# Reshaping a helical minibinder against a Roseateles STAS domain

A leucine on a short helix of the target, a STAS domain-containing protein from Roseateles, lies against the first two helices of a 63-residue minibinder. The binder's third helix runs across the neighbouring loops and strand.

Target sequence: MPMLGADDIEQTSRITELDGLLVASLAPDLGPASLQAFSAAVMARLAATPRRAMVLDCAAVLVMDTHEFARLVELGEMCRMLGTQPYLAALSPGIAIHLALTLQQTPQLRFCRDLDHARSLVQQELA

Starting binder: MKTIEELLKELKEELNERSGDIDVEEFLEGFKELKELAKENDDTDIYDWLAEVIDYLEDVKNS

In silico complex, binder last:
């Protein structure tokens, strides 16, 4: 029987539902173990309860390097494989500028200001 | 006429030289130029990505 660690429980509590929209909030600490646990929790939730869209809420994130962003892009791709469009909310402008200058593989992530903006985009694009 | 690589290098140098607040408007102009270069090169994936980033930065600037 798999044992739930403190990271698994903490990451599960960062995933909630708001008006049918799955919202997963990133912790300020984006270390590899934390991101792996976060990704696993998101994927487990989406596998159990499929959705057309979900939000990755970055409001607590002050810094993000290219490796950490690559992990989020991978998570977004896994969400899309389950039929779920990810929206990246509240990413600071400085982080967005830095990441855009890498011109990596073109991620299929949509940006939005906040949860209200995400809901509007979902209505426009997935209705 | 600048290439995508030359403009990227300029923008990266500008970002590295800043020690304080980032002027979103200045980088927005650079990203718009990059997007036009991507269009000229038929780099549709890069064009769409930059369009997404530009739209986001415009929204944040106006909030």
């Amino acid at each position: 029987m798999p044992m739930l660690g403190a990271d698994d429980i903490e990451q599960t509590s960062r995933i909630t539902e708001l008006d049918g929209l799955l919202v997963a909030s990133l912790a300020p600490d984006l270390g590899p173990a934390s991101l792996q646990a976060f990704s696993a929790a998101v994927m487990a939730r989406l596998a159990a309860t499929p959705r057309r869209a979900m939000v990755l809420d970055c409001a607590a994130v002050l810094v993000m390097d290219t490796h950490e962003f690559a992990r989020l892009v991978e998570l977004g791709e896994m969400c899309r494989m389950l039929g779920t469009q990810p929206y990246l909310a509240a990413l600071s402008p400085g982080i967005a500028i830095h990441l855009a200058l890498t011109l990596q593989q073109t991620p299929q992530l949509r940006f939005c200001r906040d949860l209200d903006h995400a809901r509007s985009l979902v209505q426009q694009e997935l209705a | 006429m600048k290439t995508i690589e030359e403009l990227l290098k300029e923008l990266k140098e500008e970002l590295n030289e800043r020690s304080g607040d980032i002027d979103v408007e200045e980088f927005l102009e650079g990203f718009k130029e990059l997007k036009e270069l991507a269009k000229e090169n038929d780099d549709t994936d890069i064009y769409d990505w930059l369009a997404e980033v530009i739209d986001y930065l415009e929204d944040v600037k106006n909030s």

That leucine is L101, and every residue named here with a number above 63 likewise belongs to the target. All structures and binding effects are inferred by computation, not observed. Each round makes several binder changes together in the best design so far, called the baseline.

## Round 1: F31I+W49N+L50V

F31I+W49N+L50V, when placed in the baseline, unfavorably shifts predicted binding. On helix 2, F31 spans target I97, A100 and L101, whereas isoleucine reaches only I97. On helix 3, N49 merely grazes the loop where tryptophan rested on T106 and P107, and V50 gives up L103. Shrinking all three side chains probably removes too much nonpolar packing, and the starting design remains the baseline.

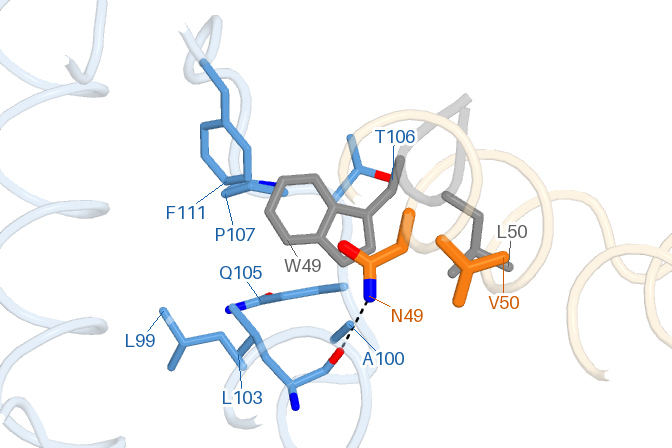
W49N+L50V near target A100, L103, T106 and P107, with old side chains in gray, new ones in orange and target residues in blue. In every panel, a dashed line is a polar contact in that particular model; only those that persist from model to model count as bonds in the text.

## Round 2: K12R+V24T+D45Y

After K12R+V24T+D45Y, the predicted affinity is lower. R12 adds a hydrogen bond to the backbone of target L101, and T24 stays as peripheral as the valine it replaces. Y45, however, only brushes T106, on which aspartate packed, and binder L8 loses L101 and L103. The lost packing may outweigh the new bond. The changes are dropped.

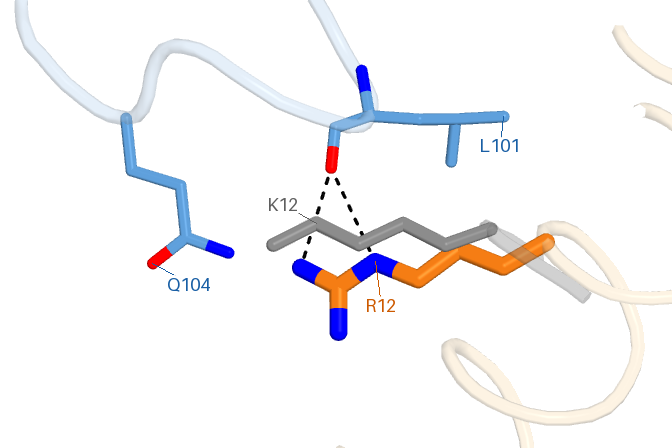
K12R beside target L101 and Q104.

## Round 3: D45S+Y56V+V60I

With D45S+Y56V+V60I in place, the binder is predicted to fall far short of the baseline. Y56, on helix 3, hydrogen-bonds to the backbone of target L91 and lies against L91, A96, F111 and C112. Valine, short and without a hydroxyl, retains only F111 and C112. S45 lets go of T106, while I60 still meets P93. Losing the tyrosine is a plausible main cost, and the baseline stands.

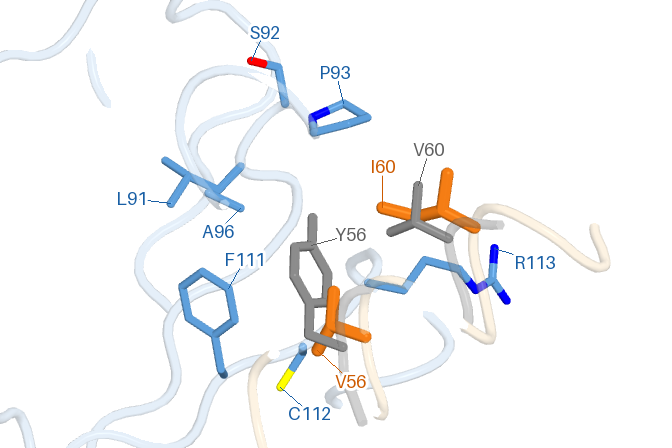
Y56V+V60I among target L91, P93, A96, F111 and C112.

## Round 4: I4T+L11S+D45I

One would expect the I4T+L11S+D45I variant to bind much more weakly than the baseline. No reliable bound arrangement emerges, so its contacts cannot be read. In the baseline, I4 skims target L103, L11 rests on L101 and D45 on T106. Making helix 1 more polar could weaken both its contact with L101 and the binder's own core. Nothing is kept.

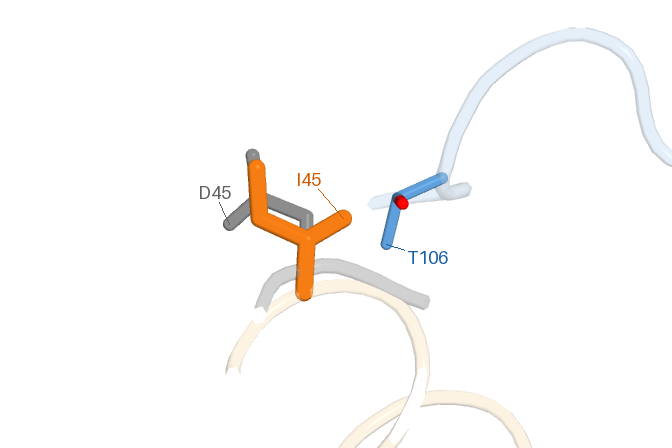
D45I with target T106.

## Round 5: L28I+W49T+E52K

L28I+W49T+E52K, introduced into the baseline, favorably shifts predicted binding. E52 gives up a salt bridge with target R110 and a hydrogen bond to the F111 backbone, and lysine instead bonds to T106 and the L109 backbone. T49 touches the loop only lightly, while position 28 stays off the interface. Binder D45 now packs against Q105, I46 against L103 and L15 against I97. Removing the bulky tryptophan may let helix 3 settle differently along the loop. This variant becomes the baseline.

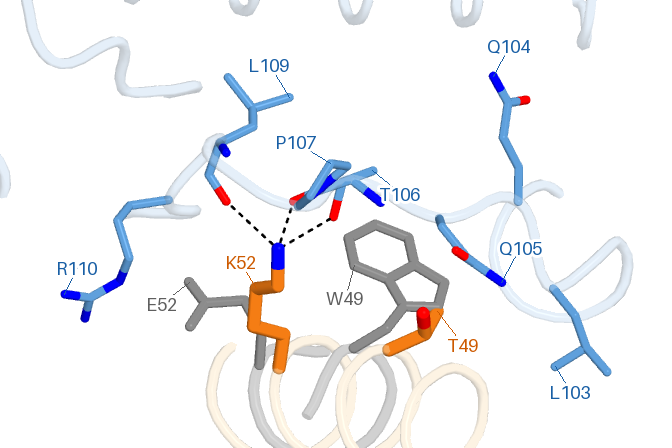
E52K+W49T along target L103, Q105, T106, L109 and R110.

## Round 6: L8R+F31L+K52I

After L8R+F31L+K52I, the computed affinity is higher. L8 offered only nonpolar contact, but arginine still lies on target L101 and also hydrogen-bonds to the backbone of L101 and L103. Such a donor suits the end of a helix, where carbonyls often lack partners. L31 keeps A100 and L101 but releases I97. I52 trades lysine's hydrogen bonds for packing on P107 and F111, and binder D45 now bonds to T106. No single change can be credited, and all three enter the baseline.

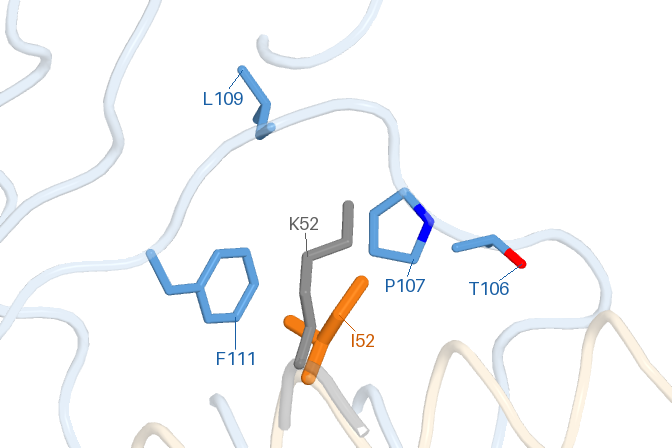
K52I near target T106, P107, L109 and F111.

## Round 7: L11W+I22N+V60E

With L11W+I22N+V60E in place, the modelled binder underperforms the baseline by a wide margin. The binder shifts on the target, and none of the new side chains makes a lasting contact. Tryptophan may be too large for the place L11 occupies against target L101; loop residue I22 and helix 3 residue V60 were only marginal contacts. The D45 bond to T106 and the I52 contact with P107 also disappear. The baseline is retained.

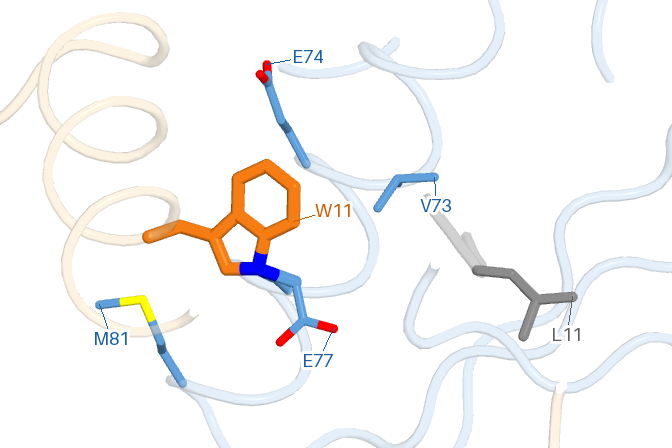
L11W near target V73, E74, E77 and M81, with the old binder superimposed on the new pose.

## Round 8: K12R+L50R+V53I

One would expect the K12R+L50R+V53I variant to bind far less tightly than the baseline. R50 replaces packing on target A100 with hydrogen bonds to the A100 and L103 backbone, and I53 extends to L99. Yet R12 lacks the bond that K12 now makes to L101, R8 loses its bond to L103, and D45 its bond to T106. Burying a charge in place of leucine may cost more than its new bonds return. These changes are discarded.

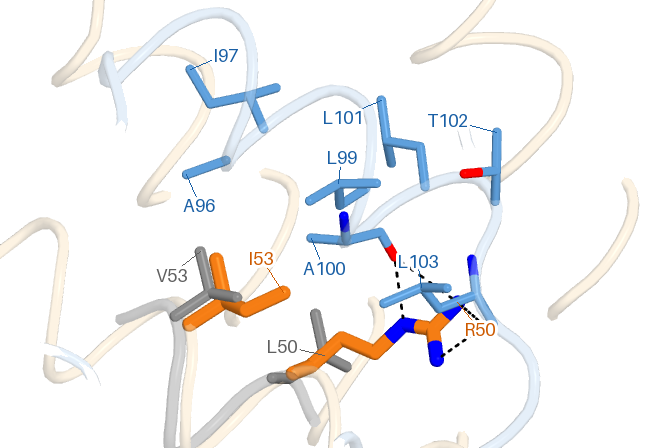
V53I+L50R against target A96, L99, A100 and L103.

## Round 9: L15T+F27I+L31F

L15T+F27I+L31F, when made in the baseline, shifts predicted binding unfavorably. L15 covers target I97 and H98, which the shorter, polar threonine cannot do. I27 keeps the contact with I97 and F31 regains it, but binder V24 leaves P93 and L50 leaves A100. A looser fit along the target helix is a likely explanation, and the baseline is unchanged.

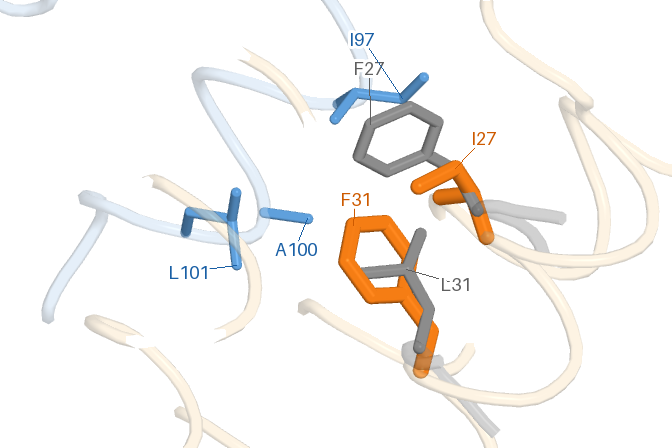
L31F+F27I facing target I97, A100 and L101.

## Round 10: K12H+F27R+V60W

After K12H+F27R+V60W, the predicted affinity is much lower. H12 bonds to target H98 instead of the L101 backbone. W60 packs on P93, which binder V24 no longer does. R27 still reaches I97, but puts a charge where an aromatic ring met a nonpolar side chain. That mismatch may contribute, though the contacts alone do not explain so large a drop. The variant is set aside.

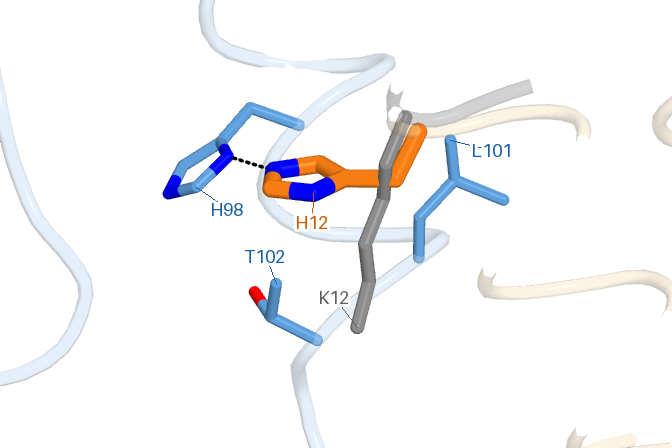
K12H beside target H98, L101 and T102.

## Round 11: R8Y+L31F+I52M

With R8Y+L31F+I52M in place, the binder appears, by computation, to underperform the baseline. Y8 lies on target L101 but makes neither of arginine's backbone hydrogen bonds. M52 preserves the packing on P107 and F111, and F31 again adds I97. At T106, binder T49 gains hydrogen bonds while D45 loses one. The result is consistent with a useful role for R8, which stays along with the rest of the baseline.

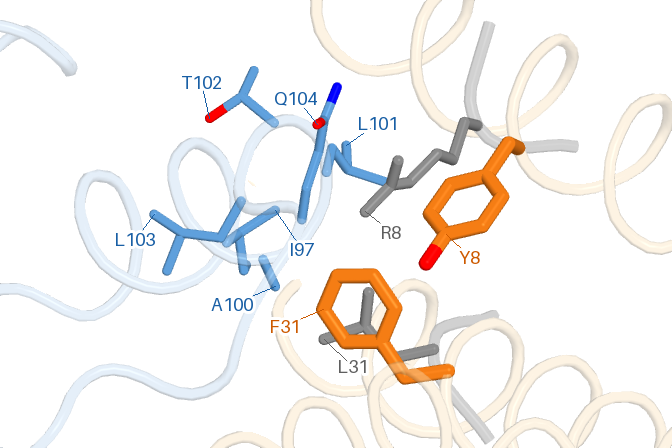
R8Y+L31F around target I97, A100, L101 and L103.

## Round 12: L31V+D45L+L57F

One would expect the L31V+D45L+L57F variant to bind much more weakly than the baseline. Its placement on the target is too uncertain to interpret. Leucine cannot reproduce the side-chain hydrogen bond from D45 to target T106, valine shortens the reach toward A100 and L101, and phenylalanine adds bulk where L57 meets P93 and I97. Any of these could matter, and none is adopted.

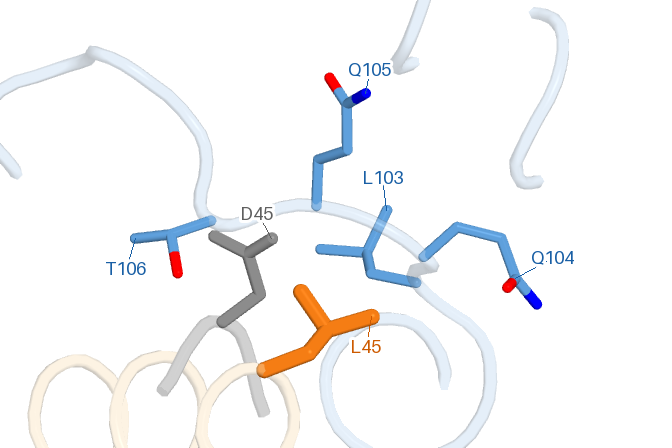
D45L by target L103, Q104, Q105 and T106.

## Round 13: L31W+L34W+L57V

L31W+L34W+L57V, placed in the baseline, shifts predicted binding sharply for the worse. Again no dependable complex is obtained. L31 packs on target A100 and L101, with L34 at the edge of L101, so tryptophans on successive turns of helix 2 may crowd this surface. Valine also offers less than L57 to P93 and I97. The baseline holds.

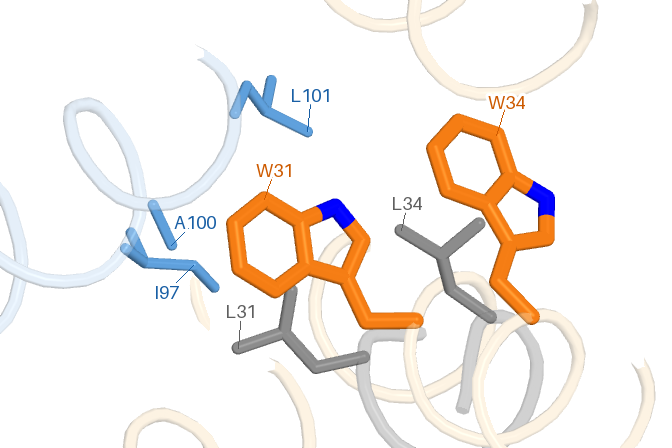
L31W+L34W opposite target I97, A100 and L101.

## Round 14: L15Y+F27H+D48N

After L15Y+F27H+D48N, the modelled affinity is lower. Y15 exchanges contact with target H98 for packing and a backbone hydrogen bond at G94, while staying on I97. H27 and N48 keep their predecessors' partners, I97 and T106. The contacts give no clear reason for the decline, although both groups facing I97 are now more polar. The changes are not carried forward.

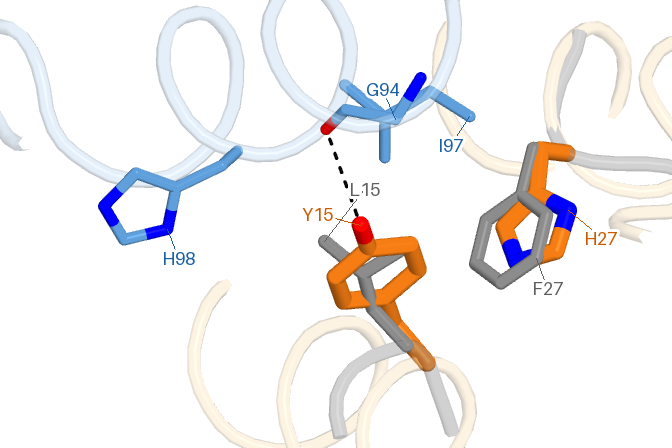
L15Y+F27H near target G94, I97 and H98.

## Round 15: D45S+L50M+L57Y

With D45S+L50M+L57Y in place, the binder is predicted to trail the baseline badly. The model cannot seat it with confidence. All three changes fall on helix 3, where D45 holds target Q105 and T106, L50 meets A100, and L57 covers P93 and I97. Every replacement of L57, larger or smaller, accompanies an uncertain pose, which suggests a close fit there without proving it. The baseline is kept.

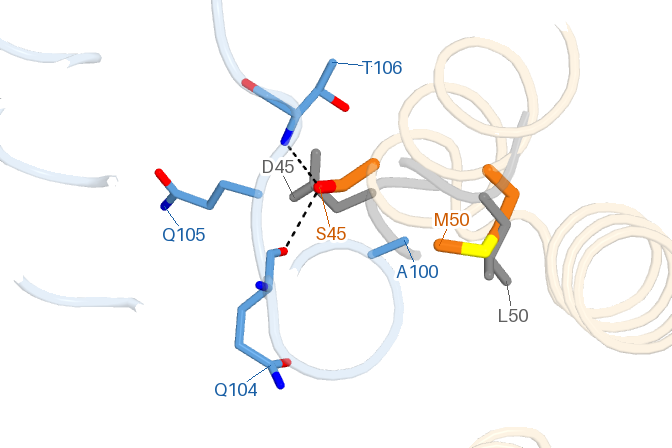
D45S+L50M near target A100, Q104, Q105 and T106.

## Round 16: L11F+F27Y+D59E

One would expect the L11F+F27Y+D59E variant to bind more weakly than the baseline. F11 and Y27 stay on target L101 and I97. The longer E59 preserves the salt bridge with R113 but packs on H117 instead. Binder L31 loses A100, perhaps displaced by the enlarged side chains nearby, though these modest differences leave the cause unclear. The variant is not adopted.

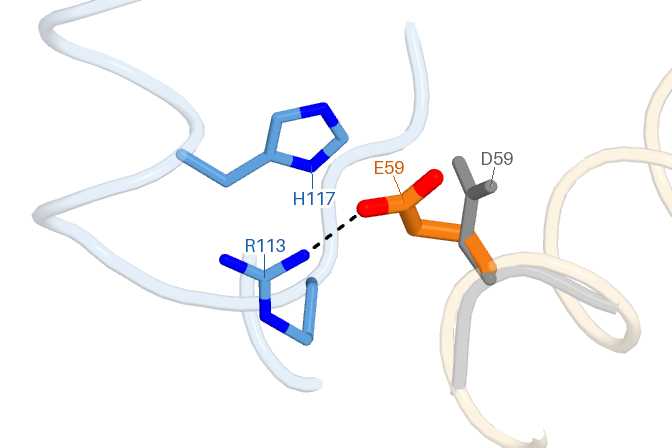
D59E with target R113 and H117.

## What the target asks of a binder

The best design is the baseline from round 6, which differs from the start by L8R+L28I+F31L+W49T+E52I. It is predicted to bind far better than the starting binder, with a confidently modelled interface.

Final binder: MKTIEELRKELKEELNERSGDIDVEEFIEGLKELKELAKENDDTDIYDTLAIVIDYLEDVKNS

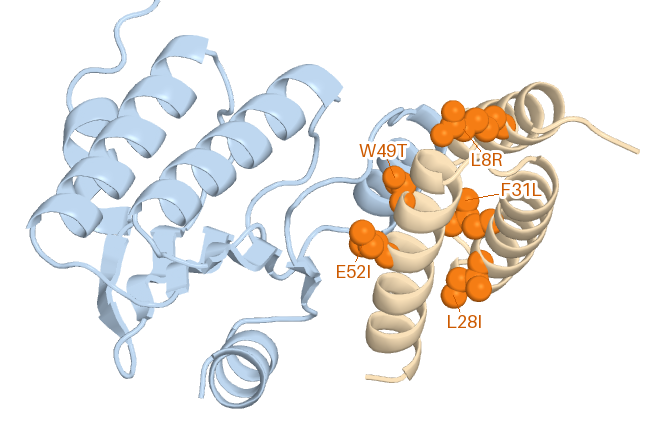
The final complex, with the target in pale blue, the binder in pale orange and side chains that differ from the start as orange spheres.

The predictions favor closely fitted nonpolar side chains over the target surface running from P93 to L101. Binder L11, L15, L31, L50 and L57, together with V24, F27 and V53, provide that cover. Around it, they favor long hydrogen-bond donors, R8 and K12, at the L101 and L103 backbone, and aspartate at position 45 beside T106. Helix 3 completes the interface with a small threonine at 49, isoleucine at 52 on P107 and F111, tyrosine at 56 reaching the L91 backbone, and an acid at 59 opposite R113.

The predictions disfavor charges at positions 27 and 50, tryptophan at 11, 31 or 34, and replacement of D45, Y56 or L57. Because changes always come in groups, these preferences are inferences about combinations. An added hydrogen bond is not enough in itself, since several variants gain one and are still predicted to bind more weakly.